Editing an antibody against a putative TPR-repeat protein

The starting design was an antibody Fv set against a putative TPR-repeat-containing protein from Prevotellaceae, possibly just one domain of it. All structures and binding outcomes here were computed, and none was measured.

Target: MKRNEERIAQLETELSVSNEKLTEIRKSLMRNEAEMLAKQNEHMLFKEKHRELLIADLADTDVYKLYYTPNAVPSSADYHRLVEALNKAYNNFTKRLKEFYPDINDNEVWICCMVKAGLSSKEICNISPYSYSSLGMAKSRLYFKMFQKKGGAKDLDHFIKEL

Starting design: VH: EVQLLESGGGLVQPGGSLRLSCAASGFTISDADMGWVRQAPGKGLEWVSSIKDIGGNTYYADSVKGRFTISRDNSKNTLYLQMNSLRAEDTAVYYCAKADVDLDSPAFAYWGQGTLVTVSS VL: DIQMTQSPSSLSASVGDRVTITCRASQYFFSFFNWYQQKPGKAPKLLIYSETSLDSGVPSRFSGSGSGTDFTLTISSLQPEDFATYYCQQTNAGYLTFGQGTKVEIK

Computed backbone of the complex, before any changes:
């Protein structure tokens, strides 16, 4: 009887010490996890700020201003400058677009570039041969070719803005 | 069914003015790109002017810029071409044309019968 | 300014012949090329839009090809109703330009 009570007390002491060690390990793990999350958030905020600066630089380019000029007639060289500027600002946008849908043609890439640059359908119509109706049809057709499901011009615009 | 009917052609002296009308039916005139294309006797087609479906932006051939004005009246579903300071070289059949709204690129798919304008002294 | 050079200006052909009409444009990018047919005393009719696409109801003997500045209309086997004048047309932004036309006549 007395020997069993001493064994129980010893086991209870060993359990208490083990639980304290486990608690300290859990606290250390939680602290390290919180520090890693804080560093990941800081890295994400830095990347976001860097992208904002690249987009601001894009807005100051001559080619970007040209595409926002009503009744402008962009040349082939202006298109290539736009592609270069968008790829710089948006992490190789046209390359990633072609990887997503390899059968995309040049007119469709051009539409996607103008959408990525932030031009509205009206603004695109001001500097291209498209009417509002023909542009809407072209966007809807491209969306169907990419996703094999029915969608409108807004569905393409949303996808391109997120890409 | 889309129909375009031009009117207002006739004989006019050099320096005179004339207004062409294109009465449209089967569609709302503001929903499509529209334009005027002319053809001088025995000659080819020449684009004159266009008006866009959205925003109503207007475009003119260099030969008519500053003298001709394209417009539309949505209440009458009618396209107009106001022609001022007319010259002998403006003598032509004038066609009204409409883009097909179901195409994914612009093309004049619908045409009127034409109206003759003769500029002669 | 866009210039369209269409070739030939006229040709004579027999029923069943293969006919080729060419059109060359100045160097504008992201424009659309269309082909029109016009019979005497009639309004033009759209045949081909966007370089290669047949308009509704256009027979499959008509085909369009080309890119950049050089475009071709082909009639694989000429029919009696195909004797007409053919025009190429370019749209660049809001501006349109027609070729001078090709008259296809009965030999």
């Amino acid at each position: 009887m007395k020997r069993n009570e001493e064994r129980i007390a010893q086991l209870e002491t060993e359990l208490s010490v083990s639980n304290e060690k486990l608690t300290e390990i859990r606290k250390s793990l939680m602290r390290n996890e919180a520090e890693m999350l804080a560093k990941q958030n800081e890295h994400m905020l830095f990347k976001e700020k860097h992208r904002e600066l690249l987009i601001a630089d894009l807005a100051d380019t001559d080619v970007y201003k040209l595409y926002y000029t009503p009744n402008a007639v962009p040349s082939s060289a202006d298109y290539h400058r736009l592609v270069e500027a968008l790829n710089k600002a948006y992490n190789n946008f046209t390359k990633r677009l072609k990887e997503f849908y390899p059968d995309i043609n040049d007119n469709e890439v051009w539409i996607c570039c103008m959408v990525k640059a932030g031009l509205s359908s009206k603004e695109i119509c001001n500097i291209s041969p498209y009417s509002y109706s023909s542009l809407g049809m072209a966007k809807s057709r491209l969306y169907f070719k990419m996703f094999q499901k029915k969608g409108g011009a807004k569905d393409l615009d949303h996808f391109i803005k997120e890409l | 069914e889309v129909q375009l009917l031009e009117s207002g052609g006739g004989l006019v002296q050099p320096g005179g003015s004339l207004r062409l009308s294109c009465a449209a039916s089967g569609f709302t005139i503001s929903d499509a790109d529209m334009g005027w294309v002319r053809q001088a006797p025995g000659k080819g087609l020449e684009w004159v002017s266009s008006i866009k479906d959205i925003g109503g932006n207007t475009y003119y051939a260099d030969s008519v810029k500053g003298r001709f004005t394209i417009s539309r009246d949505n209440s009458k579903n009618t396209l107009y071409l106001q022609m001022n300071s007319l010259r002998a070289e403006d003598t032509a059949v004038y066609y009204c044309a409409k883009a097909d709204v179901d195409l994914d690129s612009p093309a004049f798919a619908y045409w009127g019968q034409g109206t003759l304008v003769t500029v002669s002294s | 300014d866009i210039q369209m050079t269409q070739s030939p200006s006229s040709l004579s052909a027999s029923v069943g012949d293969r006919v080729t009409i060419t059109c060359r444009a100045s160097q504008y990018f992201f424009s659309f090329f269309n082909w029109y047919q016009q019979k005497p005393g009639k309004a033009p009719k759209l045949l081909i839009y966007s370089e290669t696409s047949l308009d509704s109801g256009v027979p499959s003997r008509f085909s369009g090809s080309g890119s950049g500045t050089d475009f071709t209309l082909t009639i694989s086997s000429l029919q009696p109703e195909d004797f007409a004048t053919y025009y190429c047309q370019q749209t660049n932004a809001g501006y349109l330009t027609f070729g001078q036309g090709t008259k296809v006549e009965i030999k």

Numbering is sequential along each chain. Binder residues carry VH or VL, and unprefixed residues belong to the target.

The Fv straddled the target's S128–S131 loop. VH CDR-H2 hydrogen-bonded along it, while VH D104 in CDR-H3 formed a salt bridge with R141 on the following helix. VL CDR-L1 laid phenylalanines against the loop and a patch around Y79 and W110. A script chose the edits, and each candidate was built on and compared with the incumbent, the best design so far.

The first candidate was VH K52G + VH P106Y + VL N92S. VH K52 had hydrogen-bonded to the backbone of S128 and Y130, VH P106 had rested on P129 and Y130, and VL N92 had grazed V73. Computed binding fell sharply, and no reliable pose emerged. Glycine cannot replace lysine's side-chain bonds and tyrosine might crowd the loop, but neither edit was isolated.

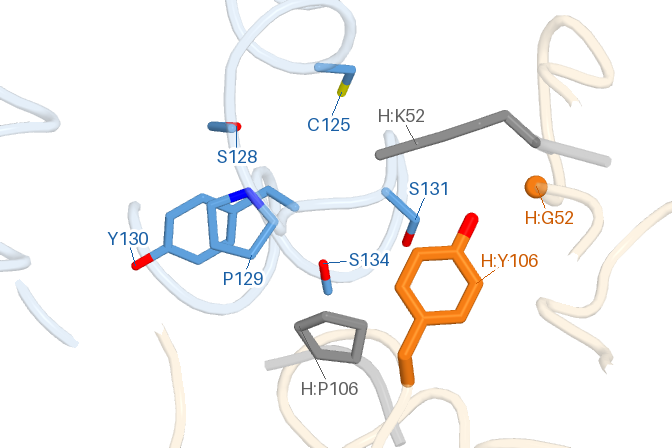
VH K52G and VH P106Y near S128, P129 and Y130, with old side chains gray, new ones orange and target residues blue. Each close-up shows one of several predicted models, with close polar atoms joined by dashes; the discussion ignores those that don't recur across predictions.

VH D31N + VH L103R + VL F29Y altered light contacts with S133 (VH D31) and with S133, S134 and M137 (VH L103), plus the packing of VL F29 on S75, S76 and Y79. The candidate scored level with the incumbent. The asparagine made no lasting contact, the arginine stayed peripheral, and the tyrosine kept S76 and Y79, probably because the ring survived.

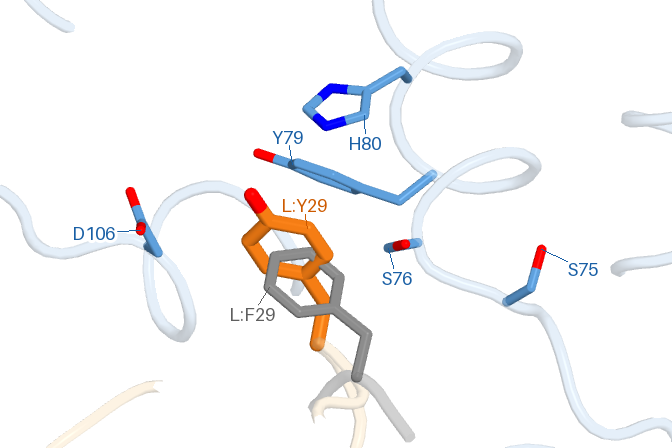
VL F29Y beside S75, S76 and Y79.

VH D33K reversed the charge of a CDR-H1 residue lying against S131. Predicted affinity was far lower, and the binder's placement became uncertain. A long, positive side chain may fit poorly so close to the loop.

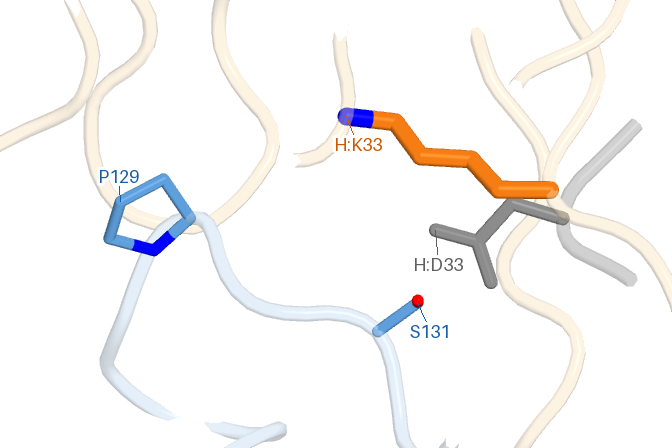
VH D33K beside P129 and S131.

VH K52R + VH S105G + VL F30Y changed the backbone-binding lysine, a serine brushing S134, and a ring lying on Y79, D106, N107 and W110. This candidate scored far below the incumbent and lacked a trustworthy pose. Arginine keeps the charge but changes the bonding geometry, a plausible cause, though the added hydroxyl or flexible glycine could also be responsible.

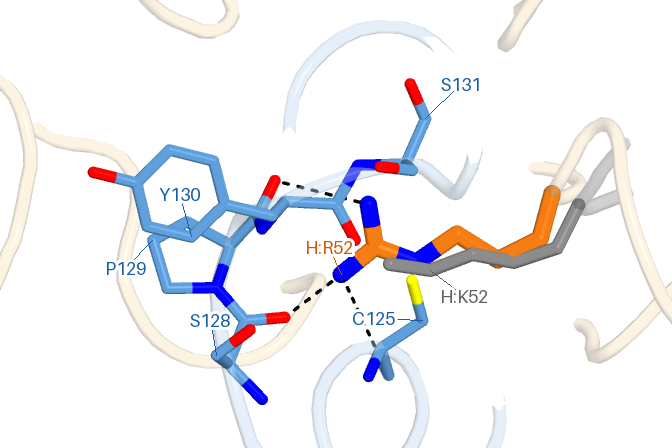
VH K52R near C125, S128 and Y130.

VH D102E + VL F30D + VL F32L replaced an aspartate skimming M137, the ring on the Y79–W110 patch, and the ring against P129 and Y130. It was greatly inferior by the score, with no dependable pose. Losing both aromatic surfaces while putting a negative charge near D106 seems the likeliest explanation.

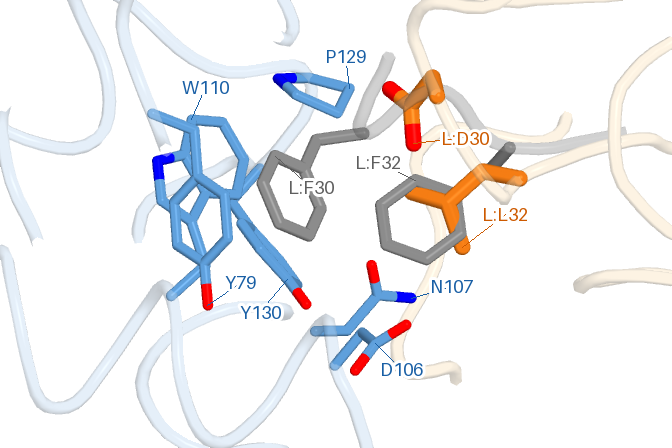
VL F30D and VL F32L laid onto the earlier design's pose, near Y79, D106, W110 and Y130.

In VH V101P + VL N92R + VL A93L, the valine had just reached S133 and M137, the asparagine had grazed V73, and the alanine had sat against V73 and S128. Computed binding went up, making this the incumbent. The proline and arginine kept the same faint contacts, while the leucine packed on I127 and S128. VH I54 lost C125, and VL F30 lost D106. Extra hydrophobic contact or a stiffer CDR-H3 might have helped, but the credit cannot be divided.

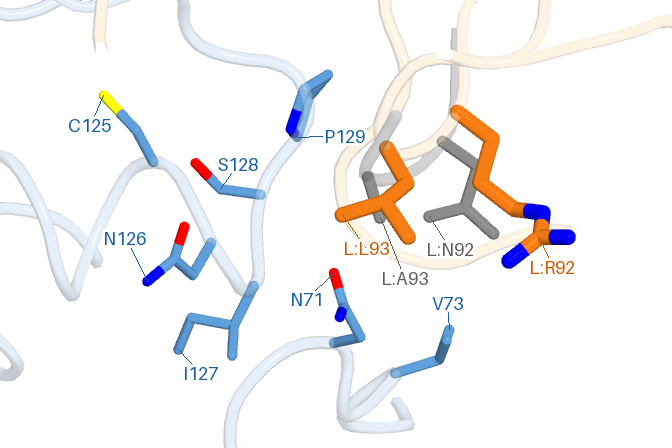
VL A93L and VL N92R near V73, I127 and S128.

Next came VH G55I + VH T58I + VH D102Y. The CDR-H2 glycine and threonine had no stable target contact, and the aspartate only skimmed M137. Predicted affinity was higher, and all three edits were carried forward. VH I55 settled against K122, C125 and Y132, the backbone of VH Y102 hydrogen-bonded to R141, and VH D53 gained a bond to S131. VH I58 stayed out of contact. Isoleucine plausibly suits a surface made of a ring, a cysteine and lysine's carbon chain, although it was never tested alone.

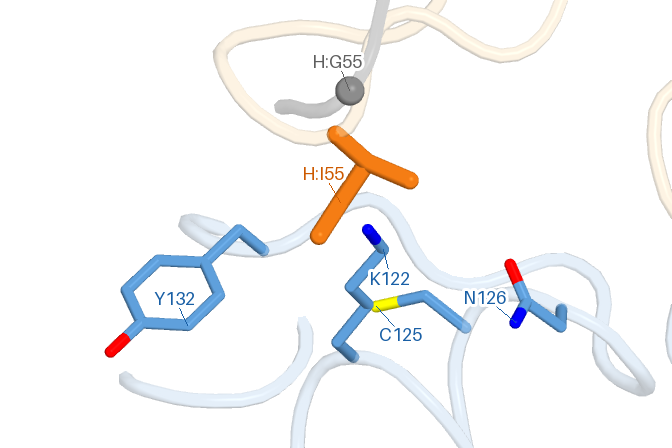
VH G55I beside K122, C125 and Y132.

VH I29V shortened a CDR-H1 residue with no lasting target contact. Computed binding held steady. The valine also stayed clear, so the lost carbon probably mattered little.

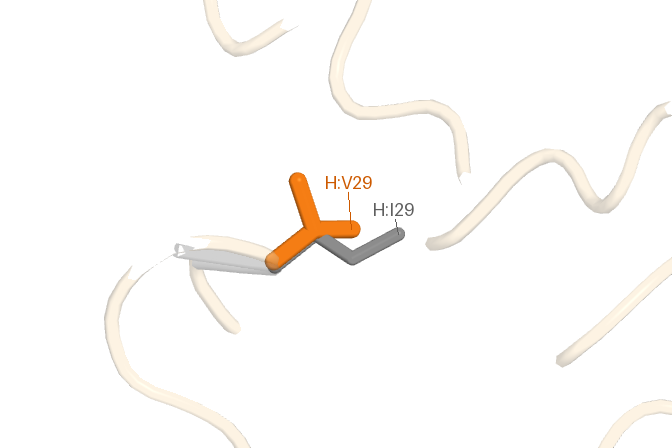
VH I29V, with no target residue close enough to draw.

VH S105N enlarged a CDR-H3 serine at the fringe of Y130 and S134. It scored about the same as the incumbent. The asparagine only brushed S134, apparently adding little, while VH D104 lost its packing on R141 and VH P106 its packing on P129.

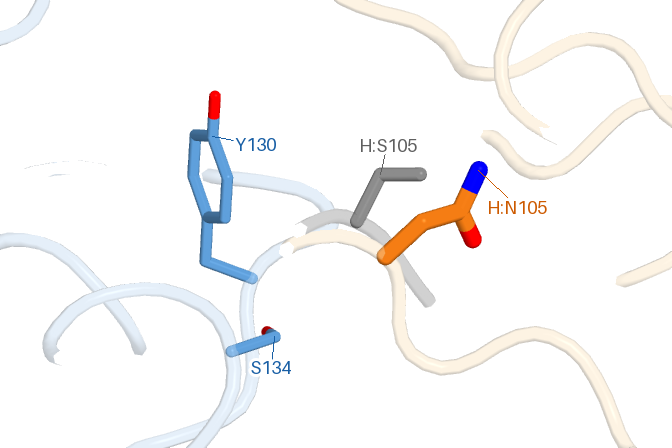
VH S105N near Y130 and S134.

VL F33L changed a CDR-L1 residue that made no consistent contact with the target. It was superior by the score and became the incumbent. The leucine made none either, but its neighbours shifted. VL F30, by then lying on S128, P129 and Y130, left them and regained Y79 and D106, while VL F32 picked up W110. The smaller side chain probably let CDR-L1 seat its rings better.

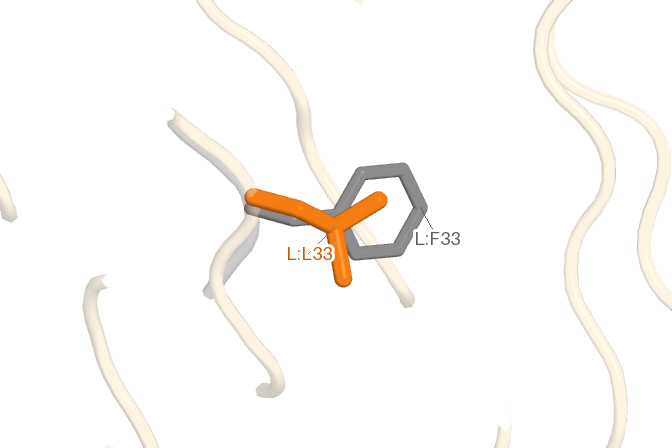
VL F33L, with no target residue near enough to show.

VH S105K put a long, charged side chain where serine had brushed S134. Predicted affinity was essentially unchanged. The lysine reached N107 while VH D33 slipped off S131, so gain and loss may have cancelled.

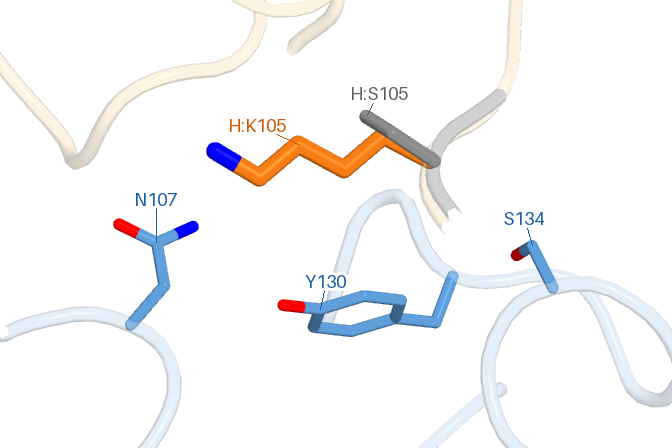
VH S105K near N107, Y130 and S134.

VL S31G removed the side chain of a residue whose backbone hydrogen-bonded to N107. Computed binding hardly moved. The glycine only grazed N107, but the backbone of VL F30 took up a bond to it, perhaps compensating.

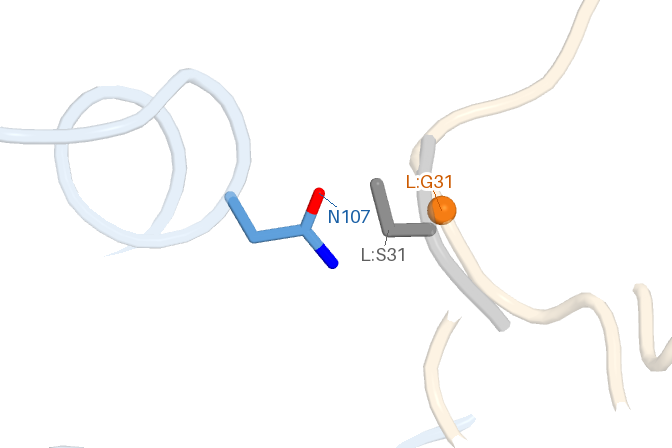
VL S31G beside N107.

VL T91F placed a ring where a CDR-L3 threonine met P129. The two designs were comparable by the score. Phenylalanine packed on the same proline, and its extra bulk seemingly found nothing more to grip.

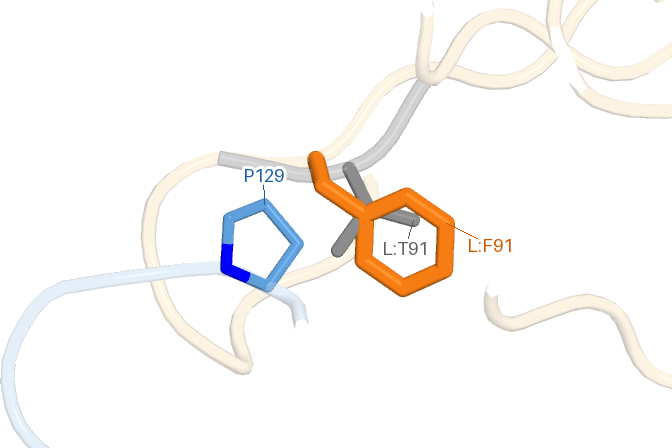
VL T91F beside P129.

VL L93A reversed an earlier edit, removing a leucine that now touched N71, V73, I127 and S128. It scored on a par with the incumbent, which stayed. Alanine kept only V73, so the leucine's wider contacts appeared dispensable here, weakening the case that they drove the earlier gain.

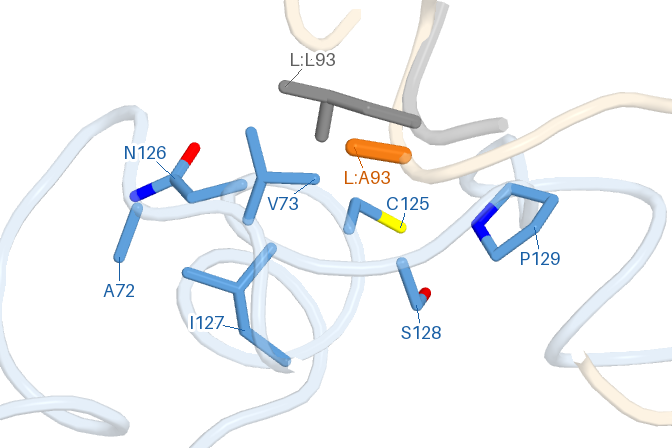
VL L93A near V73, I127 and S128.

VH N57P + VL F32L + VL L93V changed an asparagine hydrogen-bonded to N126, a ring spanning N107, W110, P129 and Y130, and that same leucine. Computed binding went down. The proline lost the bond, VL L32 kept only P129 and Y130, and the valine kept V73 and I127. VH I55 also lost Y132, and VH P106 lost P129. Since alanine had been tolerated at VL 93, the other two edits are the likelier causes.

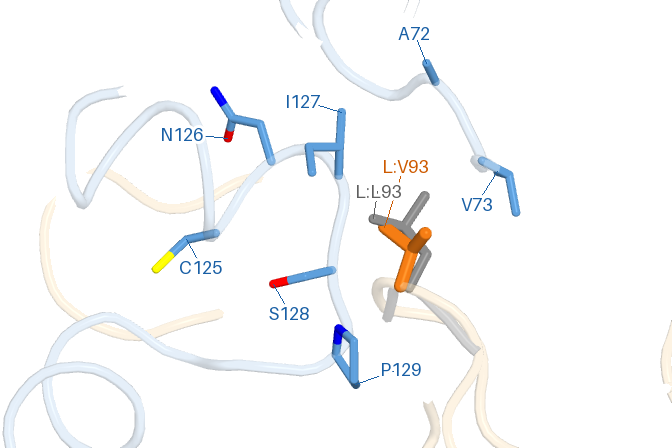
VL L93V near V73, I127 and S128.

The best design overall was the incumbent established by VL F33L. It carried VH G55I + VH T58I + VH V101P + VH D102Y + VL F33L + VL N92R + VL A93L, had a confidently modelled interface, and scored far above the start.

Final design: VH: EVQLLESGGGLVQPGGSLRLSCAASGFTISDADMGWVRQAPGKGLEWVSSIKDIIGNIYYADSVKGRFTISRDNSKNTLYLQMNSLRAEDTAVYYCAKADPYLDSPAFAYWGQGTLVTVSS VL: DIQMTQSPSSLSASVGDRVTITCRASQYFFSFLNWYQQKPGKAPKLLIYSETSLDSGVPSRFSGSGSGTDFTLTISSLQPEDFATYYCQQTRLGYLTFGQGTKVEIK

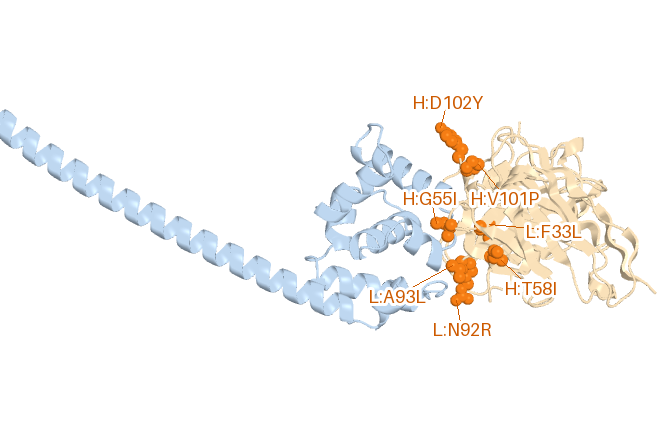
The final complex, with the target pale blue, the binder pale orange and side chains changed from the start as orange spheres.

For this target, the predictions favor polar groups along the central loop and nonpolar packing on either side. That means keeping VH K52 for the loop's backbone, VH D53 for S131–S133, VH N57 for N126 and VH D104 for R141, though none was edited alone. They favor hydrophobic bulk at VH 55 against K122, C125 and Y132, phenylalanines at VL 30 and VL 32 around W110, and leucine over phenylalanine at VL 33 to support them. VH 105, VL 31, VL 91 and VL 93 tolerated changes in size, and extra contacts there brought no predicted gain by themselves. The clearest thing to avoid is lysine at VH 33. Replacing VH K52, VL F30 or VL F32 also looks risky, since every combination that did so lowered computed binding.